# Fitting a minibinder to L-fucose mutarotase

The surface we cover on L-fucose mutarotase from Jannaschia has a helix at its center, studded with aromatic and charged side chains, with strands and loops on either side. Our binder is a 65-residue protein with three helices. Every structure here is a prediction, and every change in binding is computed from it rather than measured.

The target sequence: MLIGLHPALNADVLHALRAMGHGDTLVLVDTNFPADSTGRRTTYGRSLSMENVDTRDAMDAILSLFPLDSFTDDFAATMAVVGDAATVPQVHLDAKAALEAVGETRRVPAVERFAFYKLSKAAYVIIQTGERRPYGNVMLRKGIVGPDGRAG

The starting binder: GASVAAIRAELIRILRQRGATTWFDRQLLESLENATEEELEEDERIMARWDAYYEEAEGKSSSSQ

A model of the two together, with the target as the first chain:
């Protein structure tokens, strides 16, 4: 454990977050997502785990040090409810609340499941949380850190 | 449902017609266009298993009848 880091940020997750470049995506996924098979296709080459936290806690941990992309408005997405894209499950509201807690208010669209799955395979890394609710799947795109050490 | 090949073709058609104007759209189109036959076969297996899970979770009495 290190001083000053959220306790859910394990060594593998920290390695991945630091290694990601501007525009790379990470995908947080729930316990039922096909994380192992999709993770083998990502740039990182395997899925990582944050199994002791739910979606909200994982988001809080990552957003404590992860800059969000500001080059386009589509910096994040959730996975739409299968057969009912208008439904917003509580887990999506939890993810939105985590973003709002760091001052991020831009729209987070829900993406159809097959499209979300294909985007997940093209991501830098997939991180599986301990989230047991369905639809606990959120992708985030990395931004930049300016010379002052702040998100640009 | 629809096969992965059919879903892929329809998504490519929509993205080309509408234009891939967002970063996610461009990433998705590239992924779909560059998929190998082996990747599409893997996608079919994964999606079929995942579809069965959602059909059971969301309303298995209607989907299993």
């Amino acid at each position: 454990m290190l001083i000053g880091l959220h306790p859910a940020l394990n060594a593998d997750v920290l390695h991945a977050l630091r290694a990601m470049g501007h525009g790379d995506t990470l995908v947080l996924v729930d316990t039922n997502f096909p994380a192992d098979s999709t993770g083998r296709r990502t740039t990182y080459g395997r899925s990582l785990s944050m199994e002791n936290v739910d979606t909200r806690d994982a988001m809080d941990a990552i957003l404590s040090l992860f800059p969000l992309d500001s080059f386009t408005d589509d910096f994040a997405a959730t996975m739409a409810v299968v057969g009912d894209a208008a439904t917003v499950p509580q887990v999506h509201l939890d993810a939105k609340a985590a973003l709002e807690a760091v001052g991020e208010t831009r729209r987070v669209p829900a993406v159809e499941r097959f499209a979300f799955y294909k985007l997940s395979k093209a991501a830098y890394v997939i991180i599986q949380t301990g989230e047991r609710r369905p639809y606990g799947n959120v992708m985030l795109r990395k931004g930049i850190v300016g010379p002052d050490g702040r998100a640009g | 449902g629809a096969s992965v090949a059919a879903i892929r073709a329809e998504l490519i058609r929509i993205l080309r017609q509408r234009g891939a104007t967002t970063w996610f759209d461009r990433q998705l189109l590239e992924s779909l266009e560059n998929a190998t036959e082996e990747e599409l076969e893997e996608d079919e297996r994964i999606m079929a298993r995942w579809d069965a899970y959602y059909e059971e979770a969301e309303g298995k009495s209607s989907s299993s009848q």

At the outset, binder helix 1 rests on target Phe114, helix 2 reaches target Asp74 and Leu119, and helix 3 runs past target Tyr117 toward Tyr135. Each step makes several replacements in the running best, which for now is this starting binder.

## Step 1: F24Y, L32I, R49V

There is reason to expect that these replacements make binding much weaker. Binder Phe24 sits among target Asp74, Ala76, Leu119 and Met139, a largely nonpolar site that may not suit tyrosine's hydroxyl. But the variant has no reliable docked structure, so we cannot check.

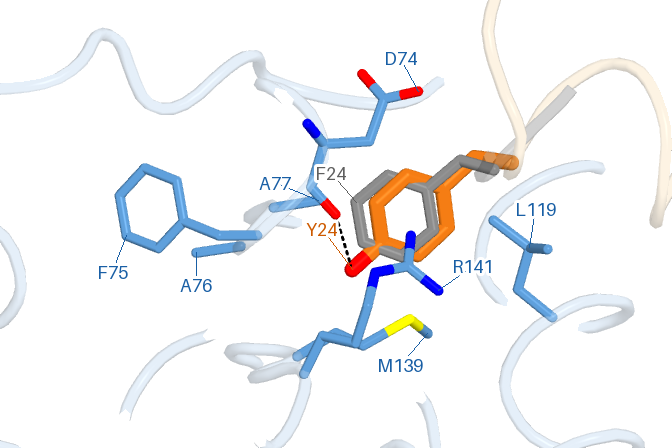
F24Y near target Asp74, Leu119 and Met139, with the old side chain gray, the new one orange and target residues blue. Dashes in these pictures mark polar contacts in a single prediction; the text follows the consensus of the predictions, so the two can differ.

## Step 2: I7E, F24I, L28V, D51S

In this binder, the set is predicted to reduce binding. Binder Glu7 gives up target Phe114 for a salt bridge with Arg113, but sits near the like-charged Glu112. Binder Ile24 loses target Ala76 and Met139, though it reaches Val111. The lost nonpolar contact may outweigh the gains.

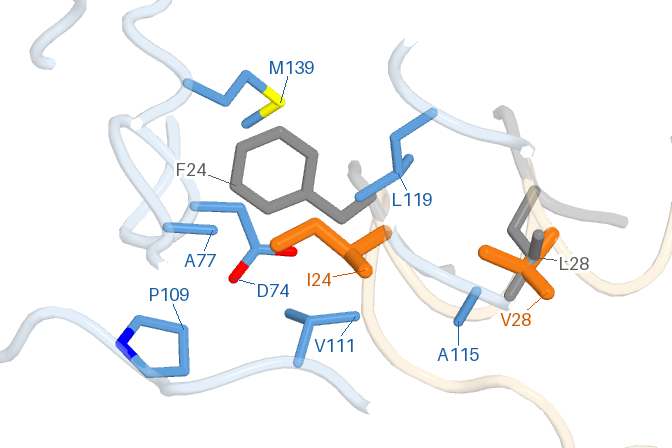
F24I and L28V beside target Asp74, Ala115 and Leu119.

## Step 3: L11F, E39W, I46V, Y54W

These replacements probably impair binding severely. Binder Leu11 lies on target Phe114, and binder Tyr54 among target Met79, Val82, Arg113 and Tyr135. Larger rings might crowd both places, but the model cannot place this variant with confidence.

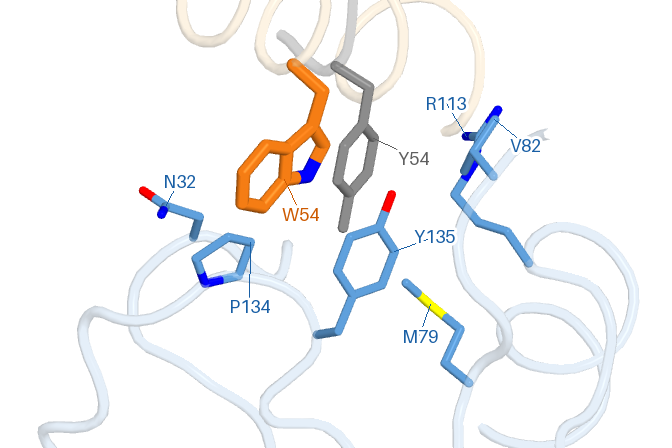
Y54W among target Met79, Val82, Arg113 and Tyr135.

## Step 4: W23T, F24L, D43G

We can expect this trio to make binding far weaker, and no dependable complex emerges. Binder Asp43 normally hydrogen-bonds to target Tyr117 and pairs with Lys118 and Lys121. Glycine offers none of that and tends to loosen a helix, while helix 2 also loses neighboring aromatic rings.

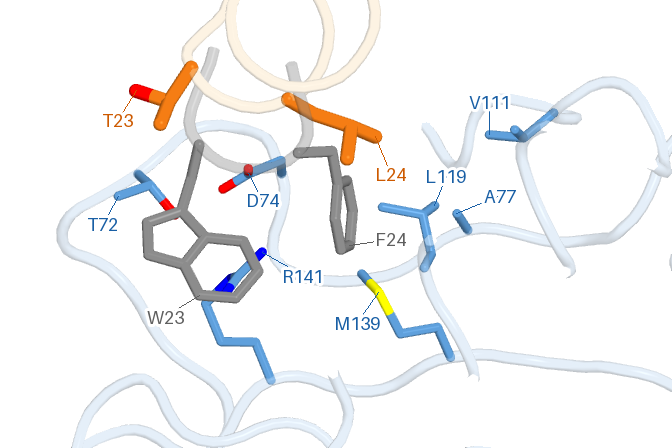
F24L and W23T near target Asp74, Leu119 and Arg141.

## Step 5: F24I, S31N, E39Q, Y54F

Here the replacements reduce predicted binding. Binder Asn31 gains a hydrogen bond to the backbone of target Lys118. However, binder Ile24 again misses target Ala76 and Met139, and binder Phe54 lets go of target Met79 and Val82, so thinner packing is a plausible cause.

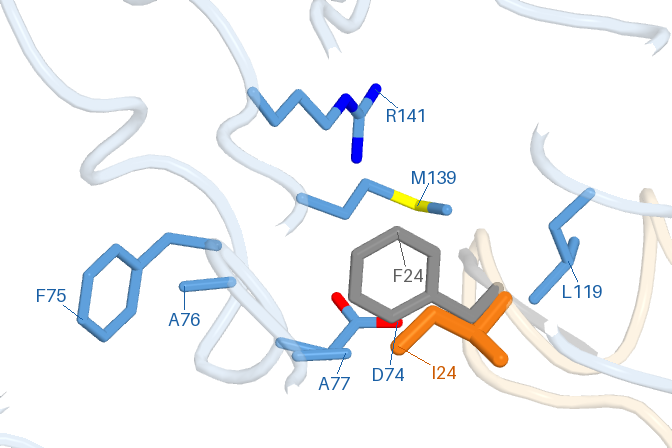
F24I with target Asp74, Ala76, Leu119 and Met139.

## Step 6: I7L, F24A, I46V, D51S

This combination probably impairs binding badly. Alanine at binder position 24 would leave the ring's site mostly empty, and serine at 51 cannot keep the salt bridge to target Arg113. With the docking uncertain, these remain inferences.

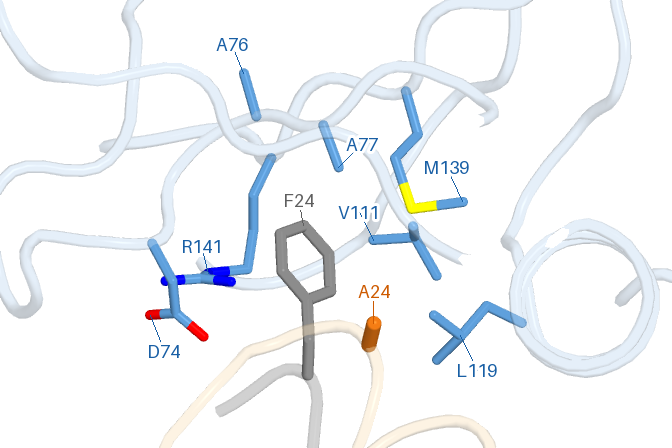
F24A, laid onto the earlier design's pose, near target Ala76, Leu119 and Met139.

## Step 7: F24V, E42Q, M47F

There is reason to expect much weaker binding from these three. Binder Glu42 loses the charge that pairs with target Arg41 and Lys121, and a rigid ring succeeds the flexible binder Met47 against target Arg113, Phe114 and Tyr117. Position 24 shrinks too, and no trustworthy structure separates the effects.

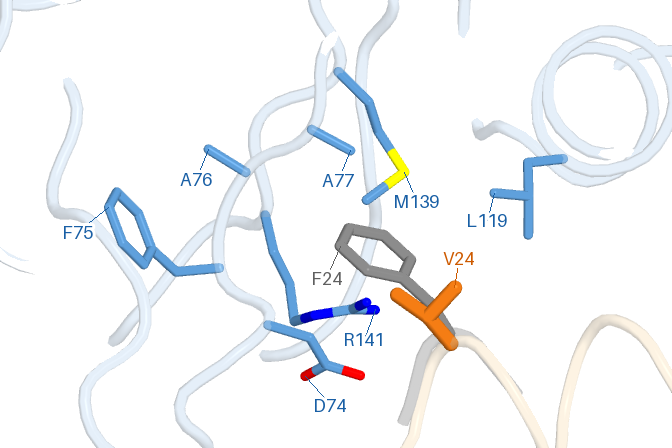
F24V beside target Asp74, Ala76 and Leu119.

## Step 8: L11I, A35I, D43M, M47R

In this binder, the four are predicted to reduce binding sharply. The arrangement is unresolved, but charge suggests a reason: the binder loses its acid facing target Lys118 and Lys121 and gains a positive charge near target Arg113.

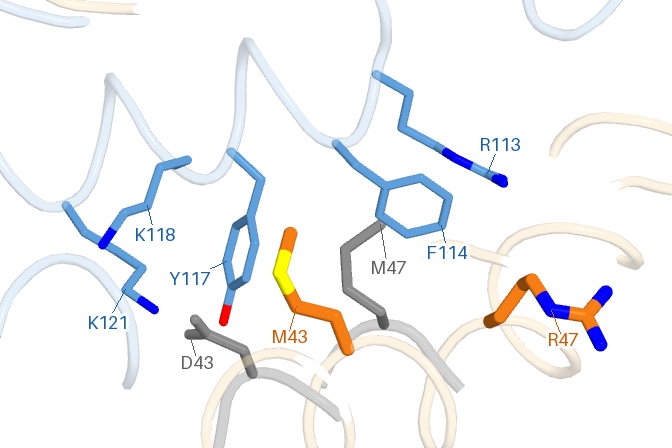
D43M and M47R facing target Arg113, Tyr117, Lys118 and Lys121.

## Step 9: L28I, E39L, I46V, E58D

These replacements probably impair binding. Binder Ile28 keeps leucine's contacts, but binder Val46 falls short of target Ser37, and binder Asp58 loses the hydrogen bond to target Tyr135. Binder Leu11 also slips off target Phe114, so small losses may be adding up.

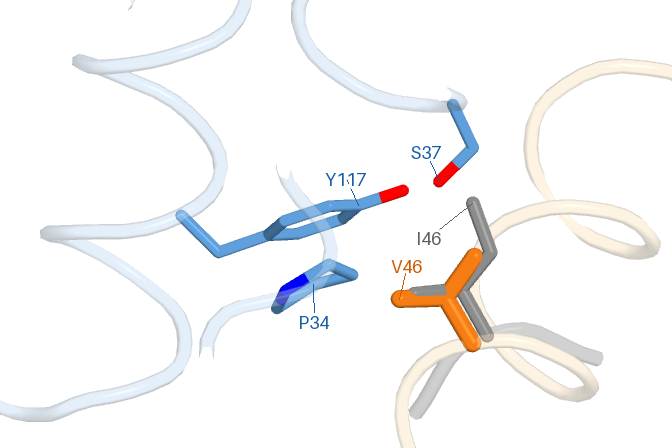
I46V against target Pro34, Ser37 and Tyr117.

## Step 10: F24L, E42D, I46T, D51E

We can expect this set to make binding weaker. Binder Leu24 misses target Ala76 and Met139. The shorter binder Asp42 keeps target Arg41 but loses Lys121, while the longer binder Glu51 only grazes target Arg113. Salt bridges seem to need the right reach as well as the right charge.

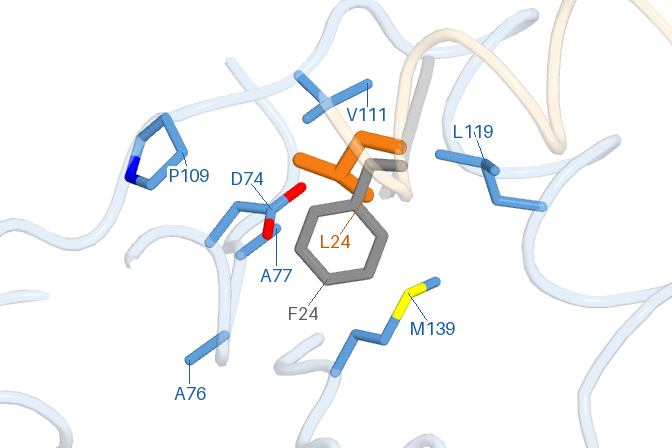
F24L near target Asp74, Ala76, Leu119 and Met139.

## Step 11: W23I, F24W, Y54L

Here the replacements boost predicted binding, and the variant becomes the running best. Binder Trp24 keeps phenylalanine's packing partners and adds target Thr25, Ala77 and Arg141, while binder Ile23 picks up target Thr72. Binder Leu54 retains only target Tyr135. The broader ring plausibly fills its site better, though it is not tested alone.

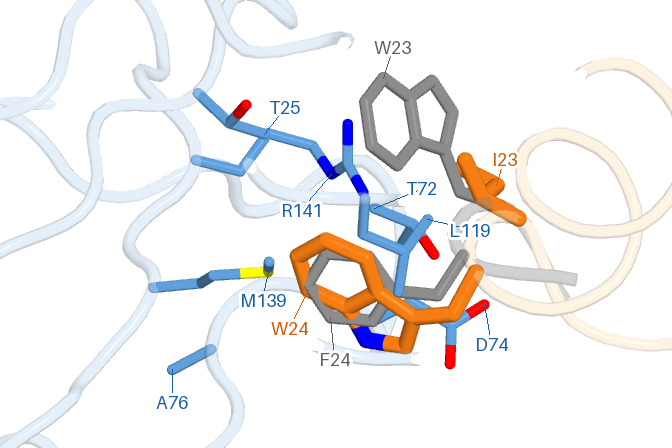
F24W and W23I among target Thr25, Thr72, Asp74, Met139 and Arg141.

## Step 12: V4E, W24D, D43W

This trio probably impairs binding heavily. It puts an acid in the binder's tryptophan site, near the acidic target Asp74, and removes the acid facing target Lys118 and Lys121. Both look unfavorable, though no convincing complex shows what happens.

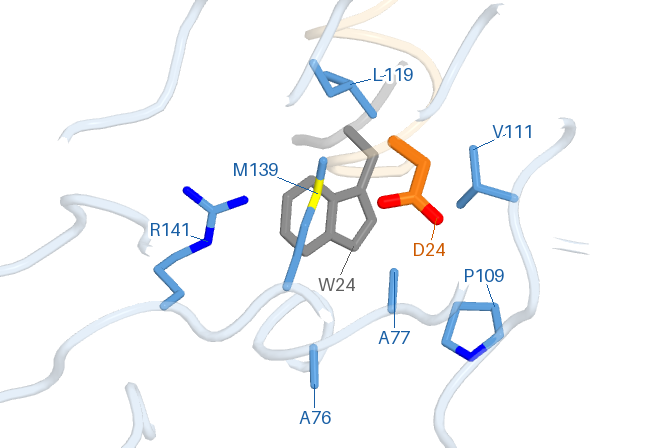
W24D, laid onto the earlier design's pose, near target Ala76, Leu119 and Met139.

## Step 13: S31L, I46V, W50L, E58D

There is reason to expect that these make binding stronger, and we carry all four forward. Binder Leu31 reaches target Leu119 and Ala122, extending the nonpolar face of helix 2. Binder Asp58 now hydrogen-bonds to target Tyr135, unlike in step 9, so context matters. These gains may offset binder Val46 losing target Ser37 and binder Leu50 keeping only target Pro34.

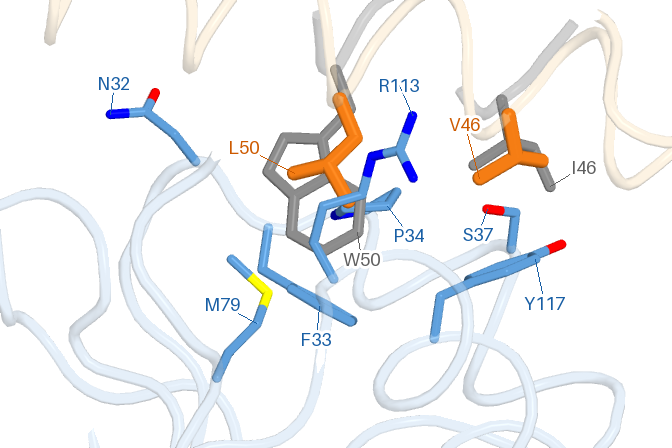
W50L and I46V near target Phe33, Pro34, Ser37 and Tyr117.

## Step 14: I7V, L28N, A35V, Y53K

In this binder, the set is predicted to reduce binding greatly. Binder Asn28 brings a polar amide against nonpolar target Ala115 and Leu119. Binder Lys53 loses tyrosine's hydrogen bond to target Asn32 and its packing on Pro134. The salt bridge from binder Glu42 to target Lys121 also disappears, so the damage may be spread out.

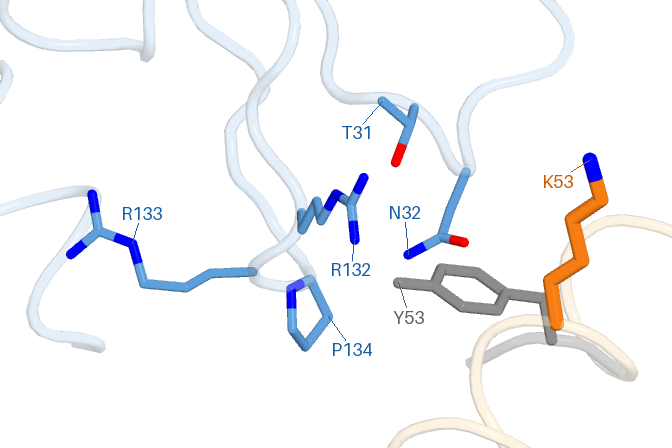
Y53K beside target Asn32 and Pro134.

## Step 15: R8Y, L11D, A35L, M47A

These replacements probably impair binding severely. Binder Asp11 leaves target Phe114 and sits near the like-charged Glu112. Binder Ala47 cannot reach target Arg113 or Tyr117, and binder Asp43 loses Tyr117 too. The target's central aromatic rings appear to need more cover than this.

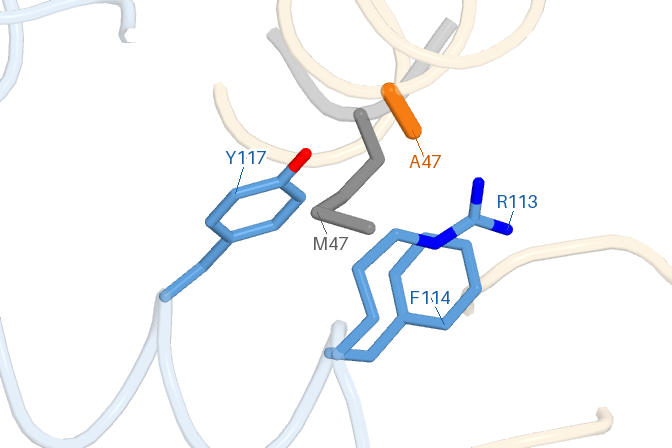
M47A facing target Arg113, Phe114 and Tyr117.

## Step 16: V4A, I7S, A35T

We can expect this trio to make binding stronger, giving a new running best. Binder Ala4 and Ser7 still touch target Phe114, while Ser7 and the binder's backbone at position 2 hydrogen-bond to target Arg113. Binder Thr35 adds a hydrogen bond to target Lys118. Smaller side chains may let helix 1 settle closer.

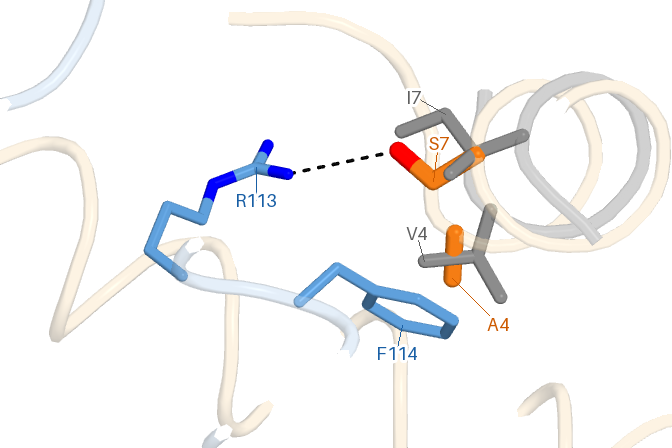
I7S and V4A beside target Arg113 and Phe114.

## Step 17: A2E, E10R, T21K, E55D

Here the replacements boost predicted binding, and all join the running best. Binder Arg10 forms a salt bridge with target Glu112, a plausible source of the gain, although it lies near the positive Arg113. Binder Glu2 keeps the backbone hydrogen bond to target Arg113 but approaches the negative Glu112. Binder Lys21 and Asp55 make no lasting contact.

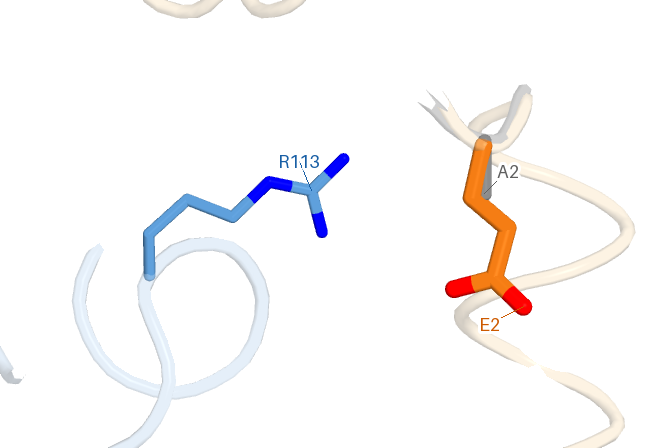
A2E next to target Arg113.

## Step 18: R10M, I23L, V46I

These replacements probably make little difference to binding, so the running best stands. Binder Met10 gives up the salt bridge to target Glu112 but also escapes the repulsion from Arg113. Binder Leu23 adds target Arg141, and binder Ile46 touches the same residues as valine. Gains and losses may cancel.

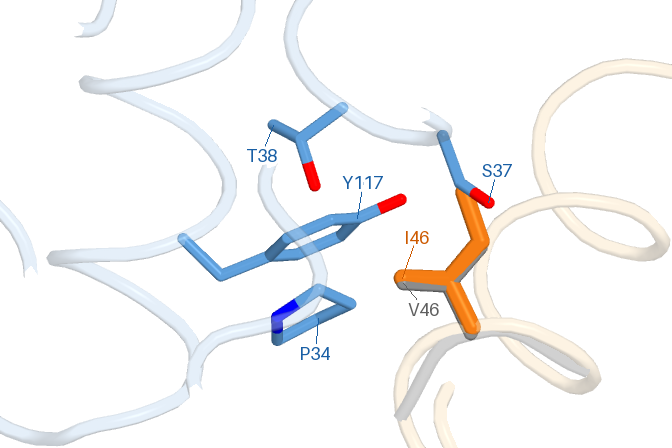
V46I against target Pro34, Ser37 and Tyr117.

## Step 19: Q27H, L28F, V46A

There is reason to expect that these make binding much weaker. Binder Phe28 leaves target Leu119 for Phe114 and Lys118, while binder Ala46 loses target Pro34 and Ser37. Binder Glu2 and Ala4 lose their hold on target Arg113 and Phe114, perhaps because the bulky ring displaces the start of the chain.

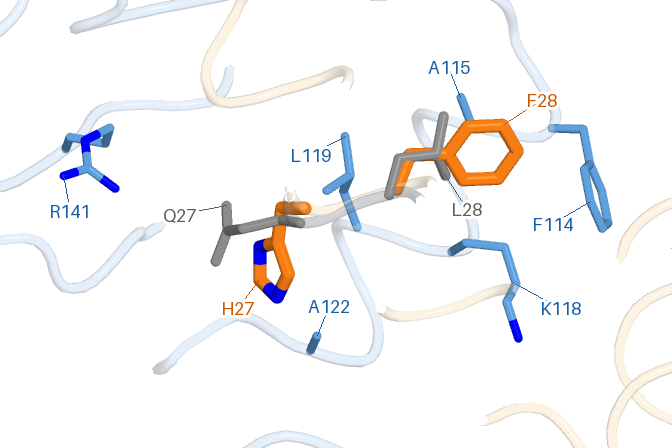
L28F and Q27H near target Phe114, Lys118 and Leu119.

## What this target wants

The best design overall comes from step 17 and carries the replacements of steps 11, 13, 16 and 17. Its interface is modelled with confidence, and it is predicted to bind far better than the starting binder.

Its sequence: GESAAASRARLIRILRQRGAKTIWDRQLLELLENTTEEELEEDERVMARLDAYLDEADGKSSSSQ

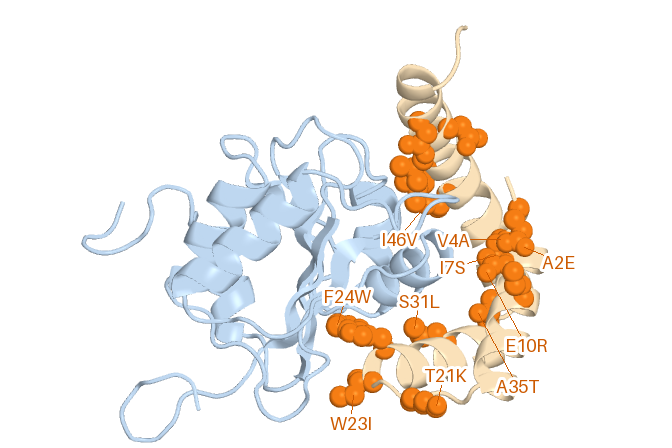
The whole final complex, with the target pale blue, the binder pale orange and side chains that differ from the start as orange spheres.

Because replacements always come in groups, our lessons about single positions are inferences. On binder helix 2, the predictions favor tryptophan at 24, spanning the site between target Thr25, Leu119 and Met139, with leucines at 28 and 31 covering target Leu119. On helix 1, they favor small residues at 4 and 7 and leucine at 11 around target Phe114. Just after helix 2, threonine at 35 supplies a hydrogen bond to target Lys118.

On helix 3, they favor binder Glu42, Asp43 and Asp51 facing the target's Arg41, Lys118, Lys121 and Arg113. Valine or isoleucine at 46 and methionine at 47 cover target Tyr117, while binder Tyr53 and Asp58 meet target Pro134 and Tyr135. Leucine suffices at binder positions 50 and 54.

The predictions disfavor designs that shrink binder position 24, put polar groups at 11, 24 or 28, add a ring at 28, cut 46 or 47 to alanine, or remove the acids facing the target's positive charges.